# Mutations in a nanobody against a Bacillus subtilis SASP protein

The target is the sigma-G-dependent sporulation-specific SASP protein of Bacillus subtilis.

Target sequence: MDVTLGYLRESLSNHLENEVCQRICKKMLAKRYANEEEFVKDLDDNEMSFLNHVLEKEIKYAQNEQDQKRAKELNEVYELLL

Starting nanobody sequence: EVQLVESGGRLVRTGGSLRLSCAASGDISSIKIMGWFRQAPGKEREVVAEIYVAGPVAWHADFVKGRFTISRDNAKNTVYLQMNSLKPEDTAVYYCAAFVFIPGREPSYHWGQGTQVTVSS

Backbone model:
Amino acid sequence: MDVTLGYLRESLSNHLENEVCQRICKKMLAKRYANEEEFVKDLDDNEMSFLNHVLEKEIKYAQNEQDQKRAKELNEVYELLL
Amino acid sequence: EVQLVESGGRLVRTGGSLRLSCAASGDISSIKIMGWFRQAPGKEREVVAEIYVAGPVAWHADFVKGRFTISRDNAKNTVYLQMNSLKPEDTAVYYCAAFVFIPGREPSYHWGQGTQVTVSS
Repeated sequence: MDVTLGYLRESLSNHLENEVCQRICKKMLAKRYANEEEFVKDLDDNEMSFLNHVLEKEIKYAQNEQDQKRAKELNEVYELLL
Repeated sequence: EVQLVESGGRLVRTGGSLRLSCAASGDISSIKIMGWFRQAPGKEREVVAEIYVAGPVAWHADFVKGRFTISRDNAKNTVYLQMNSLKPEDTAVYYCAAFVFIPGREPSYHWGQGTQVTVSS
């Protein structure tokens, strides 16, 4: 599994109460994406907006926990959404 | 540490049904996704189905869709694979898998020892 997408799967697992998150998670289970760029191309506008919001929160949490690897990997996805 | 113990694999006839079980123990809180993979002789291990432990998100591979169903019992930390309409090509060792998240470490899969399913003509 791509390392960046592994961190993304974990981050999304914290938001499964949201139906948009459930759709994103199902897409990630349904296809073995080679990297985050391939994955982001399959998202619609609502999914991209939701993911942008989640990543802002998750990157801050990772920084606060001094988990620099997680923060770096999640930021690679976040930059694709800007 | 996470430990996964599969059970339920056996010999069945074509068209038969079988239910596999996987009990998780140890560091349960680190498990975010559980699933079933299979490996036939001379082939690579392939994903059959996965389910998030925290929510209602599950997925089944196209080659088993409509025939196999993954489910989870929250109280027992156990996942199941209900296998219907079995075919000889379903013959494989079936592995339980857990996608584990430990702070400060890369997320990774942990595997059970496998349970043999054999489908005869």

All structures, and all effects of mutations on binding, are computed rather than measured.

## Round 1: Trp59 to Met, Arg105 to Leu, Pro107 to His

Against the starting design, the predicted binding outcome for these mutations is a loss. Trp59 covers target Leu29 and Ala30, whereas the slimmer Met meets Lys26 and Leu29. His107 adds target Glu10, and position 105 stays peripheral. Binder Glu50 loses its salt bridge to target Arg32, a possible cause. The starting design remains the current lead.

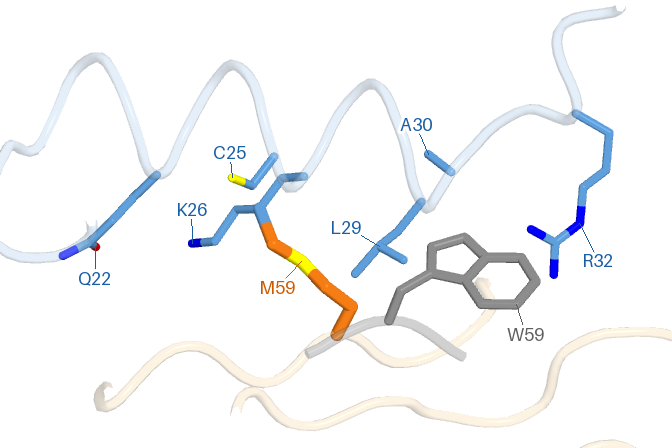
Trp59 to Met near target Lys26, Leu29 and Ala30, with the old side chain gray, the new orange and target residues blue. Here and below, any dashes link polar atoms that lie close in one sampled model; only those that persist from model to model count as bonds in the text.

## Round 2: Val57 to Leu, Phe101 to Tyr, Glu106 to Pro, Tyr109 to Glu

With these mutations, the computed verdict for binding is impairment. The nanobody shifts, and position 57 leaves target Gln22, Cys25 and Lys26 for Leu16. Glu109 replaces a hydrogen bond to target Arg9 with a salt bridge, while Pro106 forfeits the bridge to target Lys69. Tyr101 still meets target Glu10.

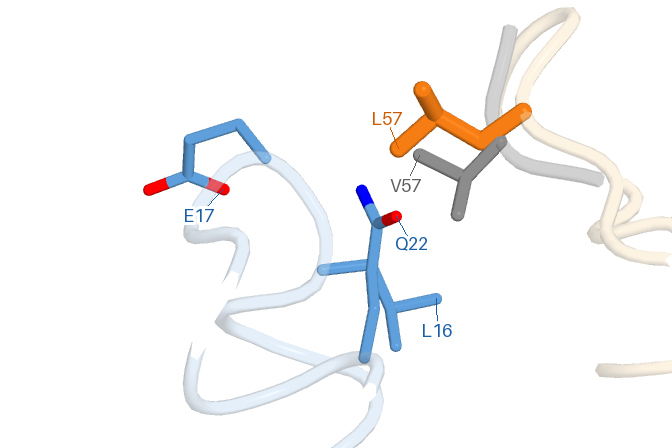
Val57 to Leu, with the binders superposed, near target Leu16, Glu17 and Gln22.

## Round 3: Ser29 to Asp, Phe101 to Tyr

Applied to the current lead, this pair is predicted to favor binding. The ring at 101 stays against target Glu10, and its new hydroxyl hydrogen-bonds to target Arg70. Position 29 makes no lasting contact, so tyrosine is the likelier contributor, though it is not tested alone. Both mutations are kept.

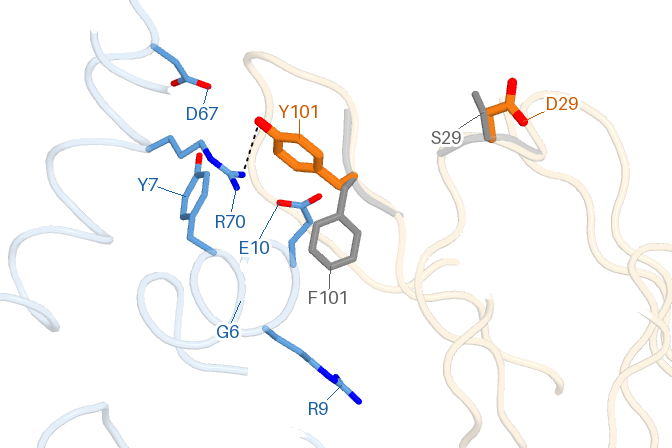
Phe101 to Tyr and Ser29 to Asp, with target Glu10, Asp67 and Arg70.

## Round 4: Lys32 to His, Glu106 to Pro

For modelled binding, these mutations are harmful. His32 keeps target Glu10 and adds a hydrogen bond to Ser13. Pro106 retains target Tyr7 but gives up Val3 and the Lys69 salt bridge, losses that may go uncompensated here.

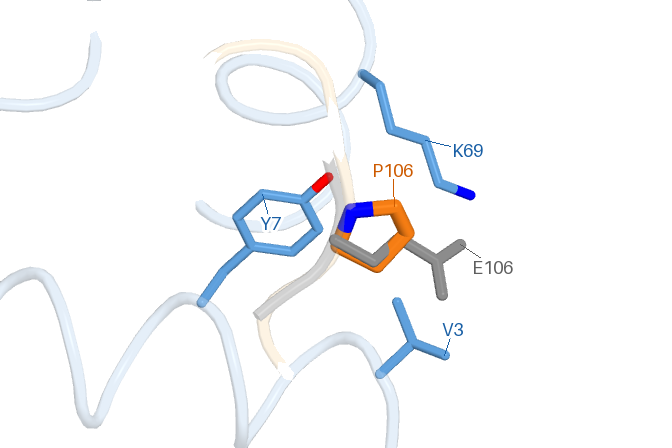
Glu106 to Pro beside target Val3, Tyr7 and Lys69.

## Round 5: Lys32 to His, Ala58 to Ser

Should the binder carry this pair, its affinity is expected to fall. His32 again bonds to target Ser13, while Ser58, like alanine, only grazes target Lys26. Binder Ile33 and Pro56 lose target Arg9 and Gln22, respectively, perhaps outweighing the new bond.

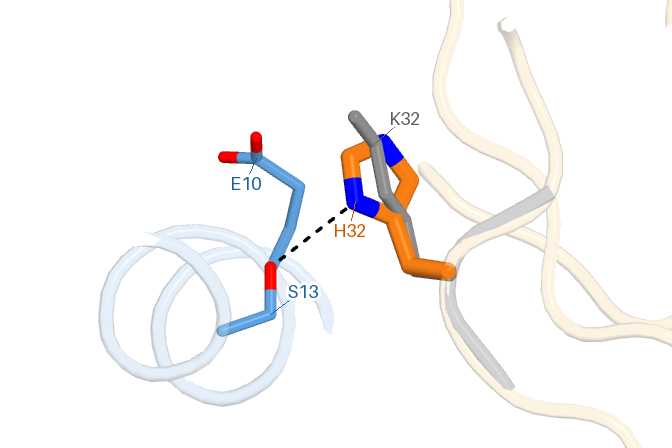
Lys32 to His beside target Glu10 and Ser13.

## Round 6: Lys32 to His, Ile33 to Leu, Gly55 to Ala, Ala58 to Ser

The modelled interface after these mutations is plausibly slightly less stable. Leu33 preserves contact with target Arg9, and the methyl of Ala55 rests on target Leu16, which glycine scarcely reaches. This packing may soften the loss seen with His32 and Ser58 alone.

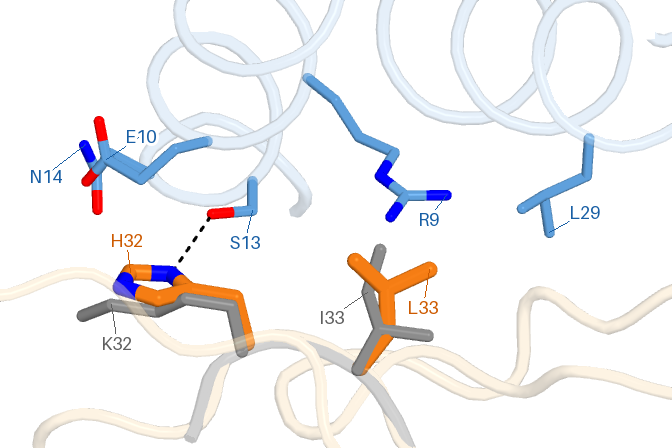
Lys32 to His and Ile33 to Leu near target Arg9, Glu10 and Ser13.

## Round 7: Glu106 to Pro, Tyr109 to Glu

Relative to the current lead, the predicted outcome for this pair is a loss. Position 106 surrenders its packing and its salt bridge to target Lys69. Glu109 loses tyrosine's hydrogen bond to target Arg9 and, despite its complementary charge, forms no bridge this time.

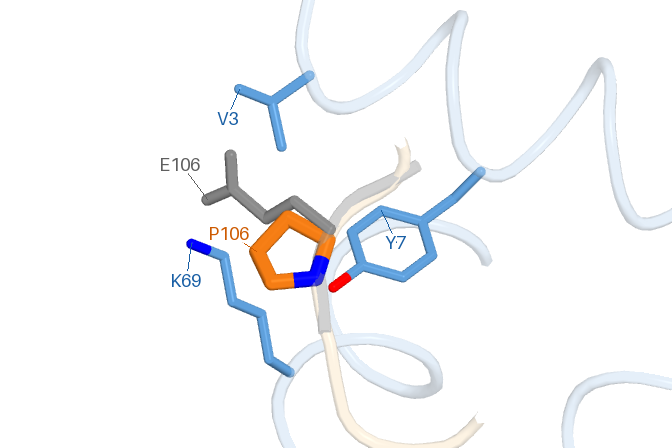
Glu106 to Pro with target Val3, Tyr7 and Lys69.

## Round 8: Ile28 to Thr, Lys32 to His, Met34 to Tyr

If these mutations are introduced, the computed verdict is impaired binding. Positions 28 and 34 make no steady target contact before or after. His32 bonds to target Ser13, while binder Phe99 loses target Arg9. The contacts offer no clear explanation, and the round 3 design remains the current lead.

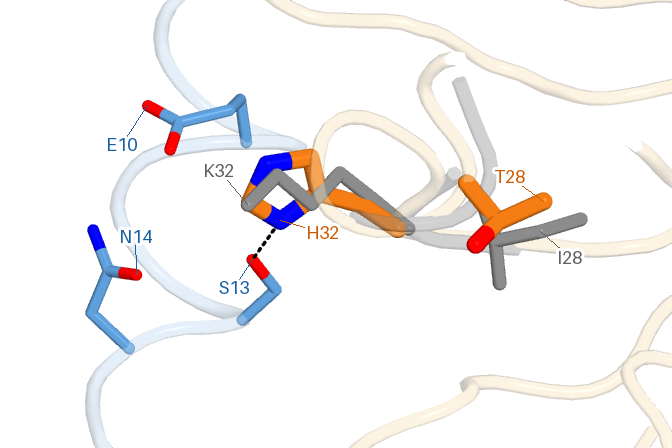
Lys32 to His and Ile28 to Thr, with target Glu10, Ser13 and Asn14.

## Round 9: Lys32 to His, Ile33 to Leu, Phe99 to Ser, Glu106 to Pro

In the current lead, this set slightly favors predicted binding. Phe99 lies against target Met1, Gly6 and Arg9, whereas the small Ser hydrogen-bonds to Arg9. Leu33 adds target Leu29, and His32 keeps target Glu10. Pro106 loses the salt bridge but holds both target Val3 and Tyr7. Only Ser99 is absent from the earlier rejected sets, suggesting that it or the combination matters. All four are kept.

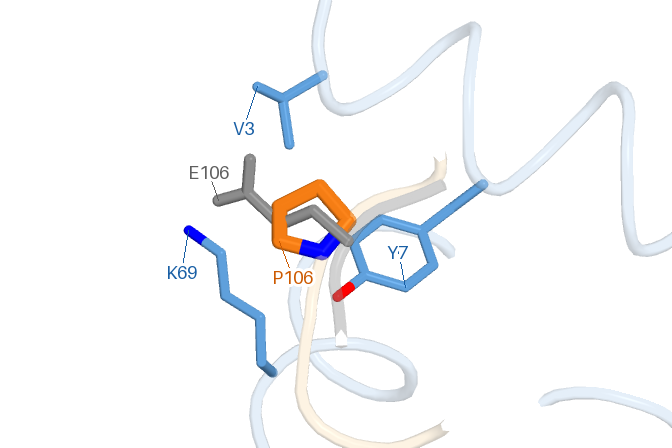
Glu106 to Pro near target Val3, Tyr7 and Lys69.

## Round 10: Asp29 to Ser, Met34 to Tyr, Gly55 to Ala

For predicted binding, these mutations are very harmful. Ala55 gains target Leu16 and Gln22, but binder Tyr52, Pro56 and Val57 lose target Ser13, Gln22 and Cys25, respectively. Positions 29 and 34 still lack steady contacts. Residue 34 usually faces a nanobody's core, so a bulky tyrosine might disturb the loops indirectly.

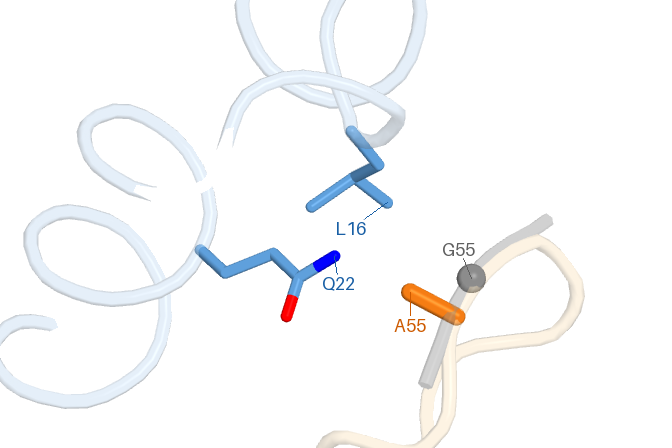
Gly55 to Ala beside target Leu16 and Gln22.

## Round 11: Gly55 to Ala, Ala58 to Ser, Ser108 to Tyr

With these mutations, affinity is expected to rise slightly. Ala55 again firms up a marginal contact with target Leu16, Ser58 remains peripheral, and position 108 has no steady partner. Binder Tyr52 gains a hydrogen bond to the backbone of target Cys25, perhaps offsetting packing lost by binder Pro56 and Val57. All three join the current lead.

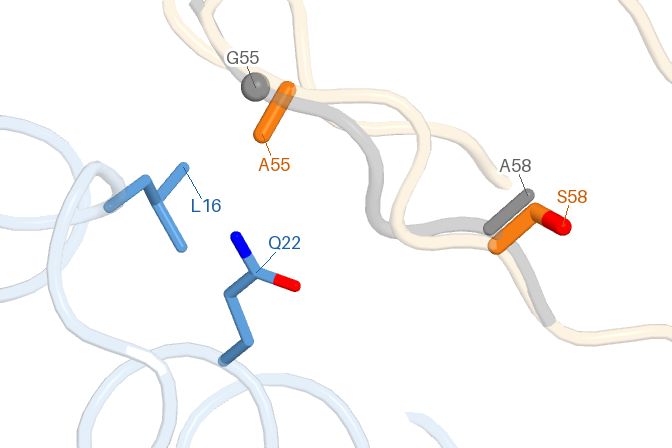
Gly55 to Ala and Ala58 to Ser, with target Leu16 and Gln22.

## Round 12: His32 to Lys, Leu33 to Ile, Val57 to Leu, Ser99 to Phe

After these mutations, the modelled interface is plausibly far less stable. Phe99 regains broad packing, but Lys32 nearly releases target Glu10, Ile33 loses target Leu29, and Leu57 loses target Lys26. Binder Tyr52 also loses its hydrogen bond. Leu57 accompanies a loss in round 2 as well, hinting that compact valine fits this helix better.

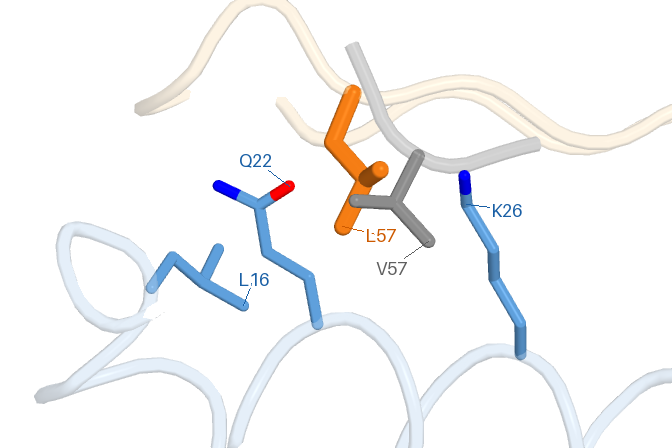
Val57 to Leu near target Leu16, Gln22 and Lys26.

## Round 13: Glu50 to Tyr, Ala55 to Val, Arg105 to Tyr

Against the current lead, the predicted outcome is a large loss. Beforehand, Glu50 pairs with target Arg32, Ala55 meets target Leu16, and the Arg105 backbone bonds to target Tyr7. The mutant cannot be placed reliably, so its contacts are unknown. Removing the charge at 50 is one possible cause.

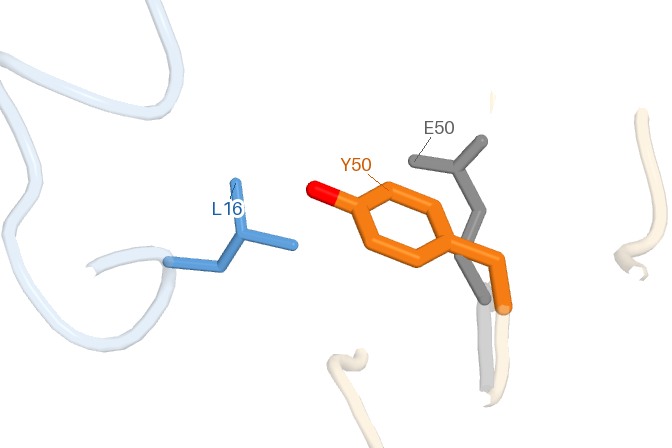
Glu50 to Tyr, with the binders superposed and target Leu16 drawn.

## Round 14: Tyr52 to Trp, Tyr109 to Gln

For this pair, the computed verdict is severe impairment. Tyr52 nestles among target Arg9, Ser13, Leu16, Cys25 and Leu29, and Tyr109 bonds to target Arg9. No dependable binding geometry emerges for the mutant. Tryptophan, larger and lacking the hydroxyl, may fit poorly, but Gln109 could also be responsible.

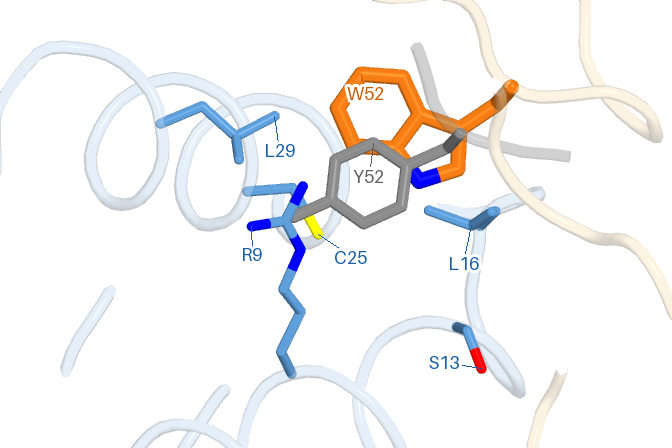
Tyr52 to Trp, with target Arg9, Ser13, Leu16, Cys25 and Leu29.

## What the predictions favor

The best design comes from round 11, with a confidently modelled interface and far better predicted binding than the start.

Final sequence: EVQLVESGGRLVRTGGSLRLSCAASGDIDSIHLMGWFRQAPGKEREVVAEIYVAAPVSWHADFVKGRFTISRDNAKNTVYLQMNSLKPEDTAVYYCAASVYIPGRPPYYHWGQGTQVTVSS

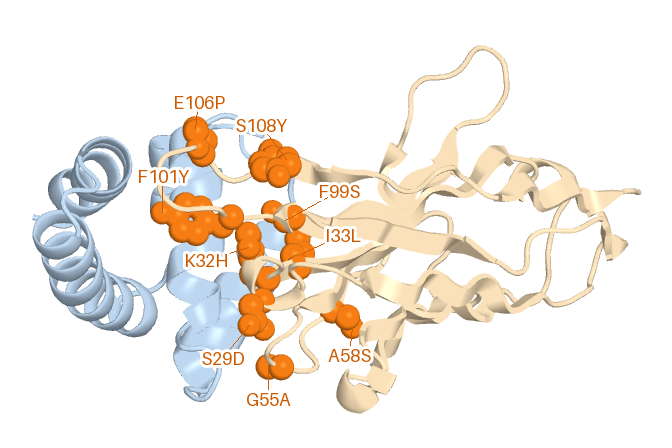
The final complex, with the target pale blue, the binder pale orange and mutated side chains as orange spheres.

The predictions favor tyrosines that offer hydrogen bonds: binder Tyr52 between the target's helices, Tyr101 toward target Asp67 and Arg70, and Tyr109 toward target Arg9. They also favor an acid at binder position 50 opposite target Arg32. Nonpolar side chains complete the interface, with binder Leu33 and Trp59 on target Leu29, compact Ala55 and Val57 on target Leu16 and Lys26, and prolines 106 and 107 on target Tyr7. His32 and Pro106 appear in improved designs only alongside Leu33 and a small, polar Ser99.

The predictions disfavor sets that enlarge binder residues 34, 52 or 57, or replace Glu50, Trp59, Pro107 or Tyr109. Because every round combines mutations, these individual preferences remain inferences.